Side-chain swaps in a nanobody modelled against a Roseomonas sporulation related domain protein

Target, the sporulation related domain protein of Roseomonas sp. TAS13 (possibly a single domain of it): MQLGALGSEEAAHTEWNRLKGRLGGLLADRRPMVVRFERPGMPTMWRLRTGGFSDAAAARSFCEAARAKGAPACAAIGG

Starting nanobody (VHH): QVQLQESGGGLVQAGGSLRLSCAASGNTFISFGDGWYRQAPGKEREFVAAILHLGSTYYADSVKGRFTISRDNAKNTVYLQMNSLKPEDTAVYYCASDLFRYWGQGTQVTVSS

Backbone model:
Amino acid sequence: MQLGALGSEEAAHTEWNRLKGRLGGLLADRRPMVVRFERPGMPTMWRLRTGGFSDAAAARSFCEAARAKGAPACAAIGG
Amino acid sequence: QVQLQESGGGLVQAGGSLRLSCAASGNTFISFGDGWYRQAPGKEREFVAAILHLGSTYYADSVKGRFTISRDNAKNTVYLQMNSLKPEDTAVYYCASDLFRYWGQGTQVTVSS
């Protein structure tokens, strides 16, 4: 699941900590994946992701729960 | 399907202003960042501006202080306010959504002397 896009690696880790506070147990057993994203002429940006979903339904349920807790930025990876 | 439609382009005198809009239609999706590129004839597509989903903005040096990117989440629309326009700003402006995964068809901006 992608949870954000940030302008620096540090900002991505800061956002993860903020989401842990907001989402609580939804992120308790999960780890951040901070992935570089580059396009010509644009500053390097960083995707904030987490994995460990057994299937697509589990990923959708995760995003629905995250949105209900006020973290609307949540999308399946692979698109 | 995601469809992006630019509007607000046209002919304007140097020193003038335009506001470009990019409305997303089709199925609702979550965008982690939107932006604008432009392409003048015979040149490569050039980054103009980006806005990330938490509100951080980034600009090409050539437009800093003159252009402002913004987003209206209720309307699913991204804007580019272009002030103090110069002839070198003449280009087709393309909007992009979800970290430049989806692209619009482009809108022509022509800045005359």

The site on the target comprised strand residues Q2 to L6, F37, M45 and R47, helix residue E15, and loop residues G7, R39 to P43 and P72 to A75. Much of it was nonpolar, with small glycines and alanines that leave the backbone accessible. The nanobody met it with all three CDRs and with framework residues Y37 and F47. Numbering is sequential along each chain and follows no antibody scheme. Nothing was measured in the lab: all structures and outcomes came from computational prediction. Each design was made from, and compared with, the best design so far.

1. With L54D in CDR2, the modelled interface deteriorated sharply. The binder's L54 had rested against target E15, and with aspartate there the complex could not be placed with confidence. Putting a negative charge beside a glutamate plausibly cost both a nonpolar contact and some electrostatic repulsion. The swap was dropped.

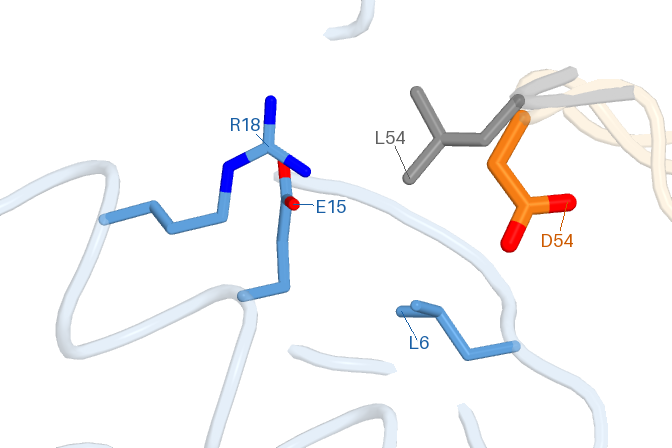
L54D near target L6, E15 and R18, with the old side chain in gray, the new one in orange and target residues in blue. The close-ups each come from a single predicted structure, whose polar contacts are dashed; some don't hold up in repeat predictions, and the text doesn't count them.

2. H53D, also in CDR2, was expected to give a much weaker binder. H53 had lain against target G4 and A5 and hydrogen-bonded to the A5 backbone. Aspartate has no ring to lay on a strand and, when charged, cannot donate a side-chain hydrogen bond. Either could explain why no reliable pose emerged, and histidine was retained.

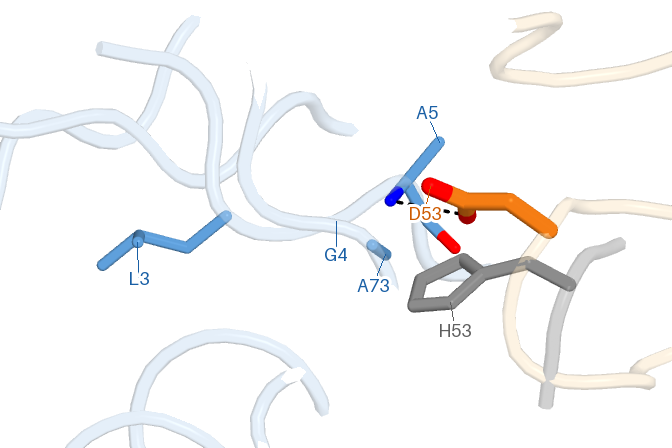
H53D with target L3, G4, A5 and A73.

3. The pair I30F + Y58A caused a large deterioration of the modelled interface. In CDR1, I30 had contacted target A73, while Y58 in CDR2 had covered target P43 and M45. One side chain grew and the other shrank, but without a trustworthy pose the loss could not be assigned to either. Neither was carried forward.

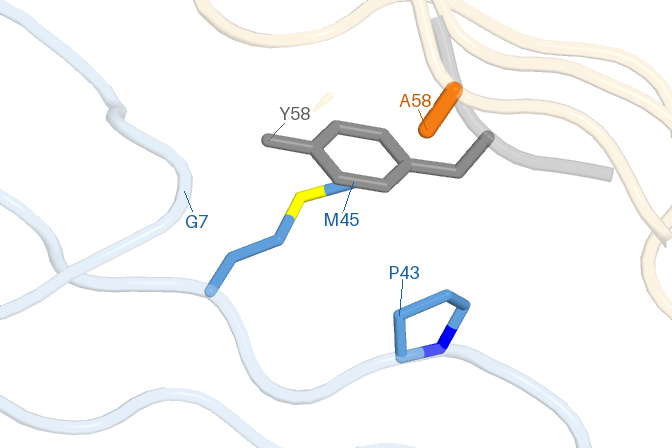
Y58A with target G7, P43 and M45.

4. After L99Y in CDR3, a far weaker binder was expected. L99 had sat among target A5, F37 and R47, and the tyrosine variant had no dependable placement. The position probably suited a compact, nonpolar side chain better than a long, rigid ring tipped with a hydroxyl. Leucine stayed.

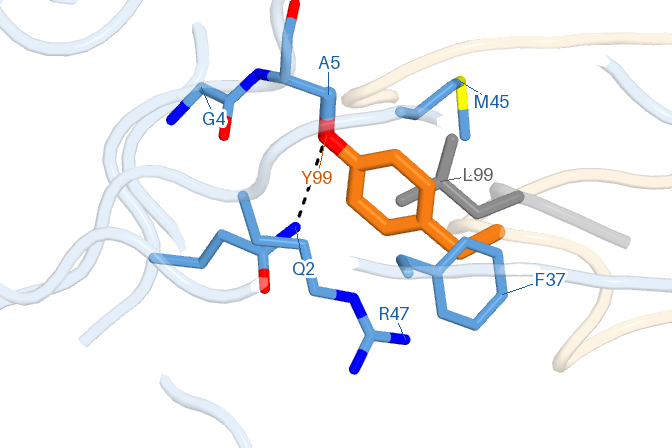
L99Y with target Q2, G4, A5, F37, M45 and R47.

5. Combining I30F + S56K made the modelled interface much worse. I30 had touched target A73, whereas S56 in CDR2 had no steady partner. No convincing pose was obtained, and the old contacts did not explain the loss. I30F had now appeared in two unfavorable pairs, but never alone. The starting nanobody remained the best design so far.

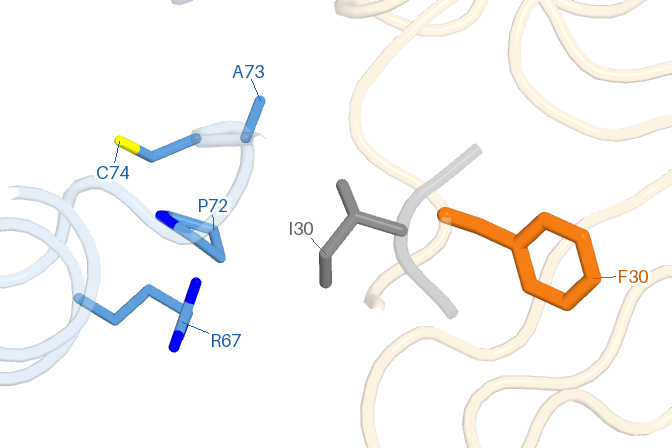
I30F with target R67, P72, A73 and C74.

6. F32I + L54S was expected to be a far weaker binder. The ring of F32, in CDR1, had bridged target Q2, L3 and G4 on one side and A73, C74 and A75 on the other, and L54 had contacted target E15. Both swaps reduced nonpolar surface, so either might have contributed. The pose became uncertain and both were discarded.

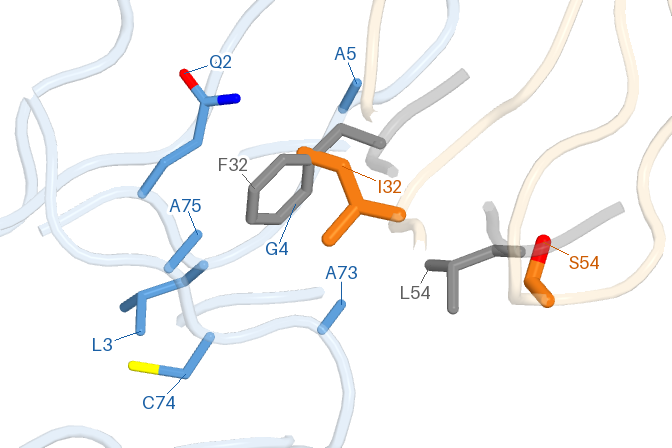
F32I + L54S, with target Q2, L3, G4, A5, A73, C74 and A75.

7. With F32V alone, the modelled interface deteriorated, although a pose survived. Valine kept target Q2 and G4 and picked up A5, but lost L3 and the whole stretch from A73 to A75. A new contact between binder I30 and target P72 did not compensate. The short side chain apparently could not span strand and loop as the ring had, and F32 was kept.

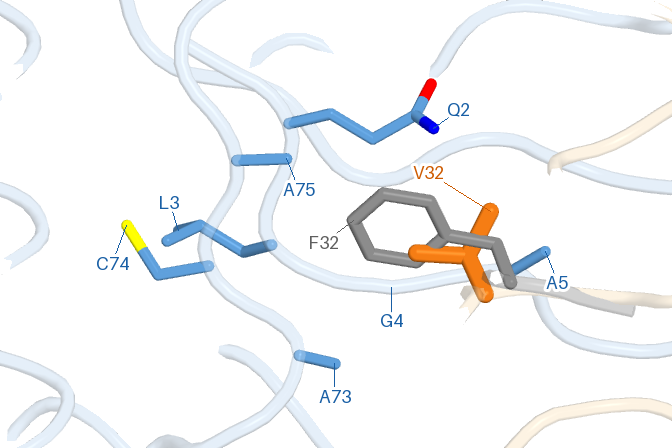
F32V with target Q2, L3, G4, A5, A73, C74 and A75.

8. For F32W + L52I, the expectation was a much weaker binder. F32 had fitted between the target's first strand and its A73 loop, and L52 in CDR2 had lain on target L6 and M45. Tryptophan is bulkier than phenylalanine, and isoleucine branches closer to the backbone than leucine. Either might have spoiled the fit, but no reliable pose was available to tell. Both were set aside.

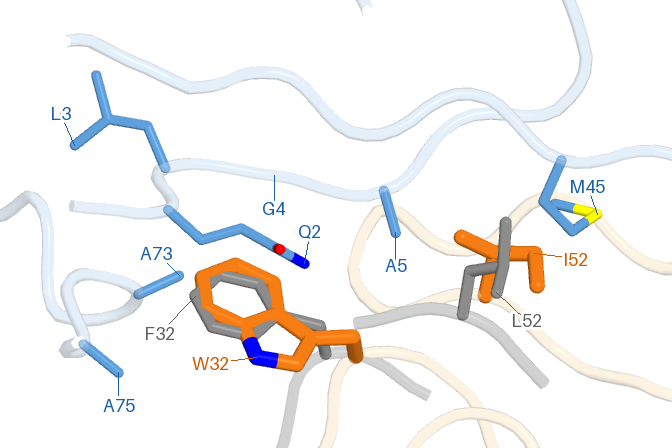
F32W + L52I, with target Q2, L3, G4, A5, M45, A73 and A75.

9. A50I + S56K, both in CDR2, improved the modelled interface. A50 had only grazed target M45, and I50 lightly touched both M42 and M45. K56, like the serine before it, had no steady partner, while binder Y58 gained a contact with target G7. A larger aliphatic group may have suited the flexible, nonpolar methionines, but the contact changes were modest and neither swap was isolated. This became the best design so far.

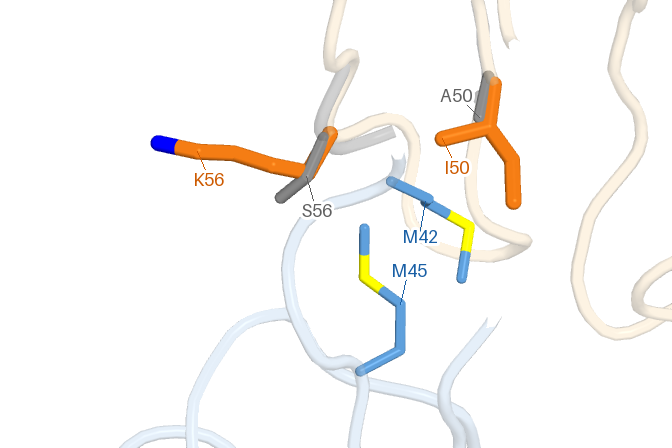
A50I + S56K, with target M42 and M45.

10. F32S was expected to yield a weaker binder. Serine hydrogen-bonded to target Q2 and still touched G4, but gave up L3, A73, C74 and A75. Elsewhere, binder F29, I30 and I50 gained packing against target R67, P72 and M45, respectively. As with valine, the added contacts seemed a poor exchange for a ring joining strand to loop. The swap was not kept.

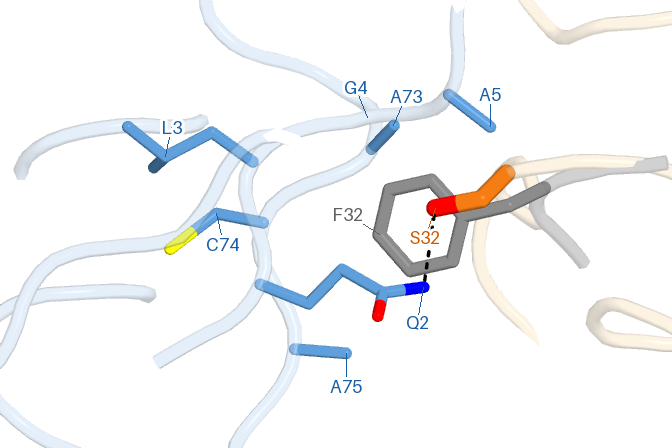
F32S with target Q2, L3, G4, A5, A73, C74 and A75.

11. The modelled interface deteriorated with I50L + L52F. L50 pressed more firmly on target M42 but no longer touched M45, and F52 added target G7 to the A5, L6 and M45 contacts of L52. Binder Y37 also reached target M42. However, binder F47, Y58 and F100 lost target G41, M45 and F37, respectively. Local gains may therefore have displaced packing elsewhere, though the responsible swap was not identified. I50 and L52 stayed.

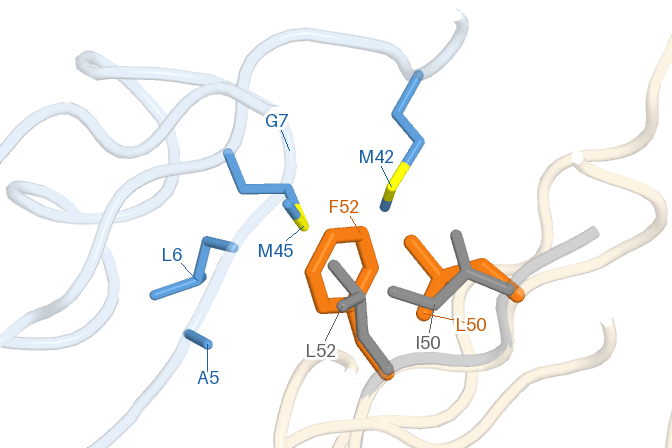
I50L + L52F, with target A5, L6, G7, M42 and M45.

12. Y58G was expected to give a stronger binder. Tyrosine had contacted target G7, P43 and M45, whereas glycine only brushed the last two. Meanwhile binder I50 settled against target M42, and binder K56 reached target G7. Removing the ring may have let these neighbors approach more closely. Y58A in design 3 had come with I30F and without I50 or K56, so it was not an equivalent test. Y58G was carried forward.

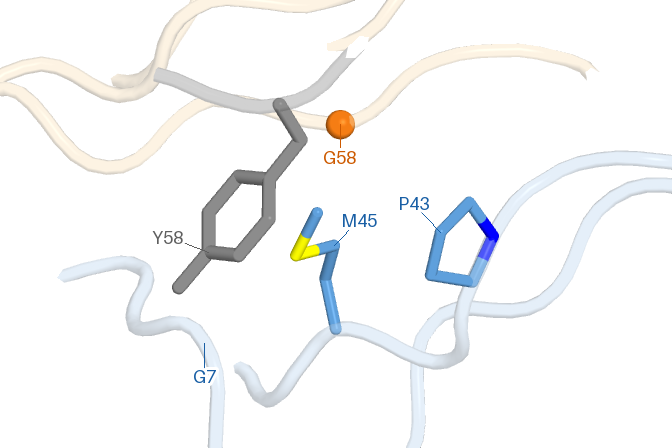
Y58G with target G7, P43 and M45.

13. With F29G + I30F in CDR1, the modelled interface improved. Neither F29 nor G29 had a steady target contact, but F30 covered target P72 as well as the A73 that isoleucine had touched. Binder L99 lost its contact with target R47. Aromatic rings often pack well on proline, and an adjacent glycine may have given the loop room to adjust. Because I30F had accompanied large losses in designs 3 and 5, any benefit probably depended on its surroundings. The pair was adopted together.

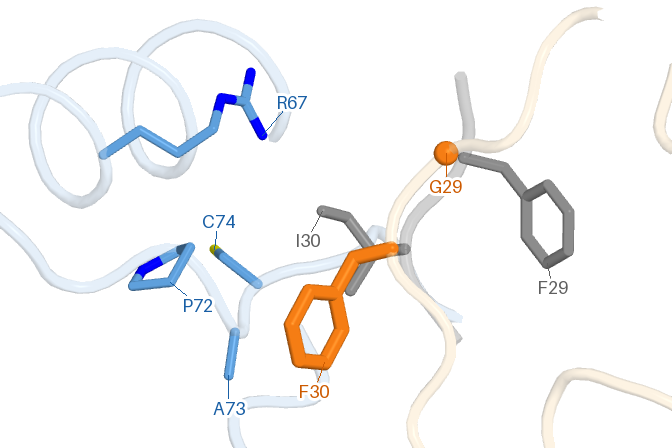
F29G + I30F, with target R67, P72, A73 and C74.

14. Y59I + L99Q produced what was expected to be a far weaker binder. Y59 in CDR2 had only skimmed target G41 and P43, while L99 had been seated on target A5 and F37. A polar amide against those nonpolar residues seemed the likelier problem, but the pose was uncertain and Y59I could not be excluded. Neither swap was retained.

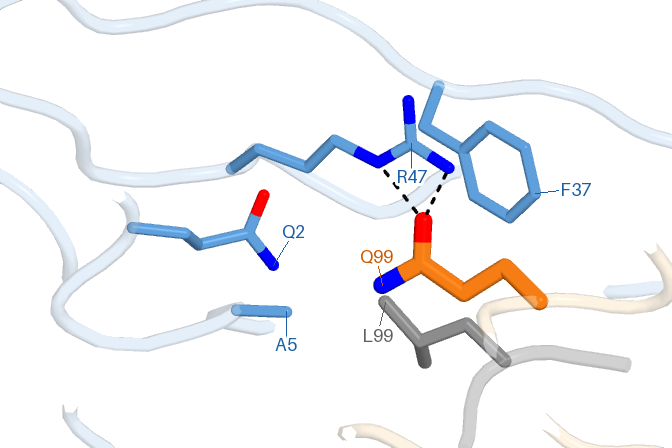
L99Q with target Q2, A5, F37 and R47.

15. Under F30L + L99Q, the modelled interface deteriorated severely and no credible pose remained. The swaps removed the ring lying on target P72 and A73 and again put glutamine where leucine had met target A5 and F37. With the tyrosine result, this suggested that position 99 needed a compact nonpolar residue, although L99Q was never tested alone. Both swaps were dropped.

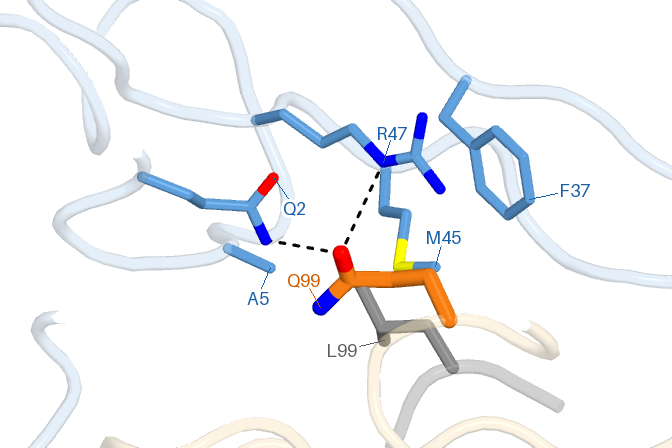
L99Q with target Q2, A5, F37, M45 and R47.

16. F32L + L54I was expected to be a much weaker binder. F32 had still bridged the target's first strand and A73 loop, whereas L54 had only faint contact with target L6 and E15. The new complex could not be placed reliably. Loss of the ring would agree with the valine and serine results, but a contribution from L54I remained possible. The pair was rejected.

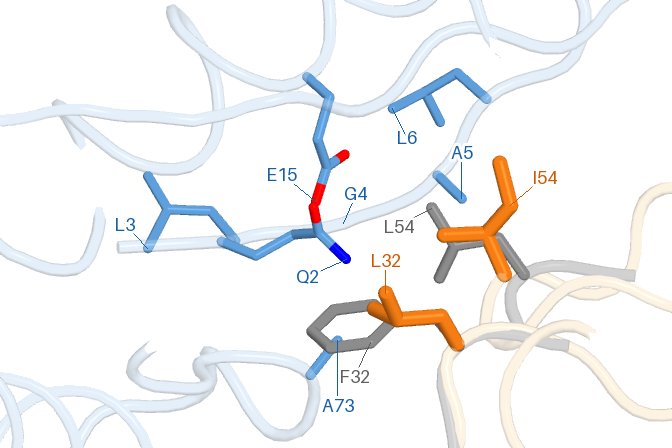
F32L + L54I, with target Q2, L3, G4, A5, L6, E15 and A73.

The best design overall was design 13, carrying F29G + I30F + A50I + S56K + Y58G. Its interface was predicted with confidence, and it was expected to be a much stronger binder than the starting nanobody.

Final nanobody: QVQLQESGGGLVQAGGSLRLSCAASGNTGFSFGDGWYRQAPGKEREFVAIILHLGKTGYADSVKGRFTISRDNAKNTVYLQMNSLKPEDTAVYYCASDLFRYWGQGTQVTVSS

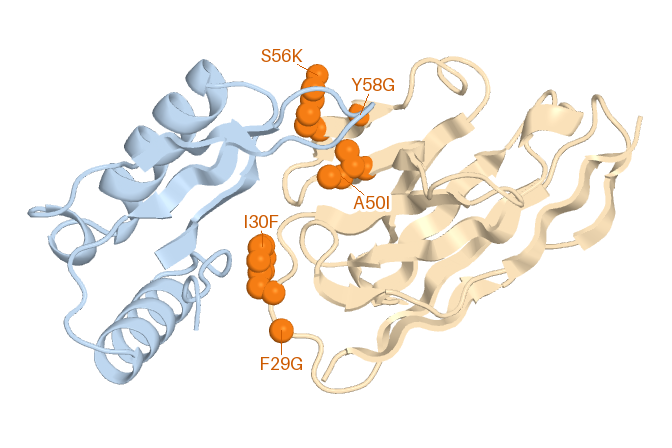
The whole final complex, with the target in pale blue, the binder in pale orange and side chains that differ from the start as orange spheres.

For this target, the predictions favored a largely nonpolar binding face. At its center, binder F32 bridged target Q2 to G4 and A73 to A75, and no design that replaced it fared as well. Beside it, H53 supplied a ring against target G4 and A5 and a hydrogen bond to the A5 backbone. Leucines suited binder position 52, over target A5, L6 and M45, and position 99, over target A5 and F37. Binder F47 covered target G41 and M42, and F100 covered target F37, R39 and M42, though neither was varied.

Around this core, the predictions favored a ring at binder position 30 on target P72 and A73, paired with glycine at 29. They also favored I50 on target M42 and K56 by target G7, followed by glycine at 58. Of these swaps, only Y58G was tested alone.

The predictions argued against aspartate at binder positions 53 and 54, small side chains at 32, and tyrosine or probably glutamine at 99. They also cautioned against judging a swap by its own contacts: added packing at 50 and 52 came with losses elsewhere, while removing the ring at 58 improved the modelled interface.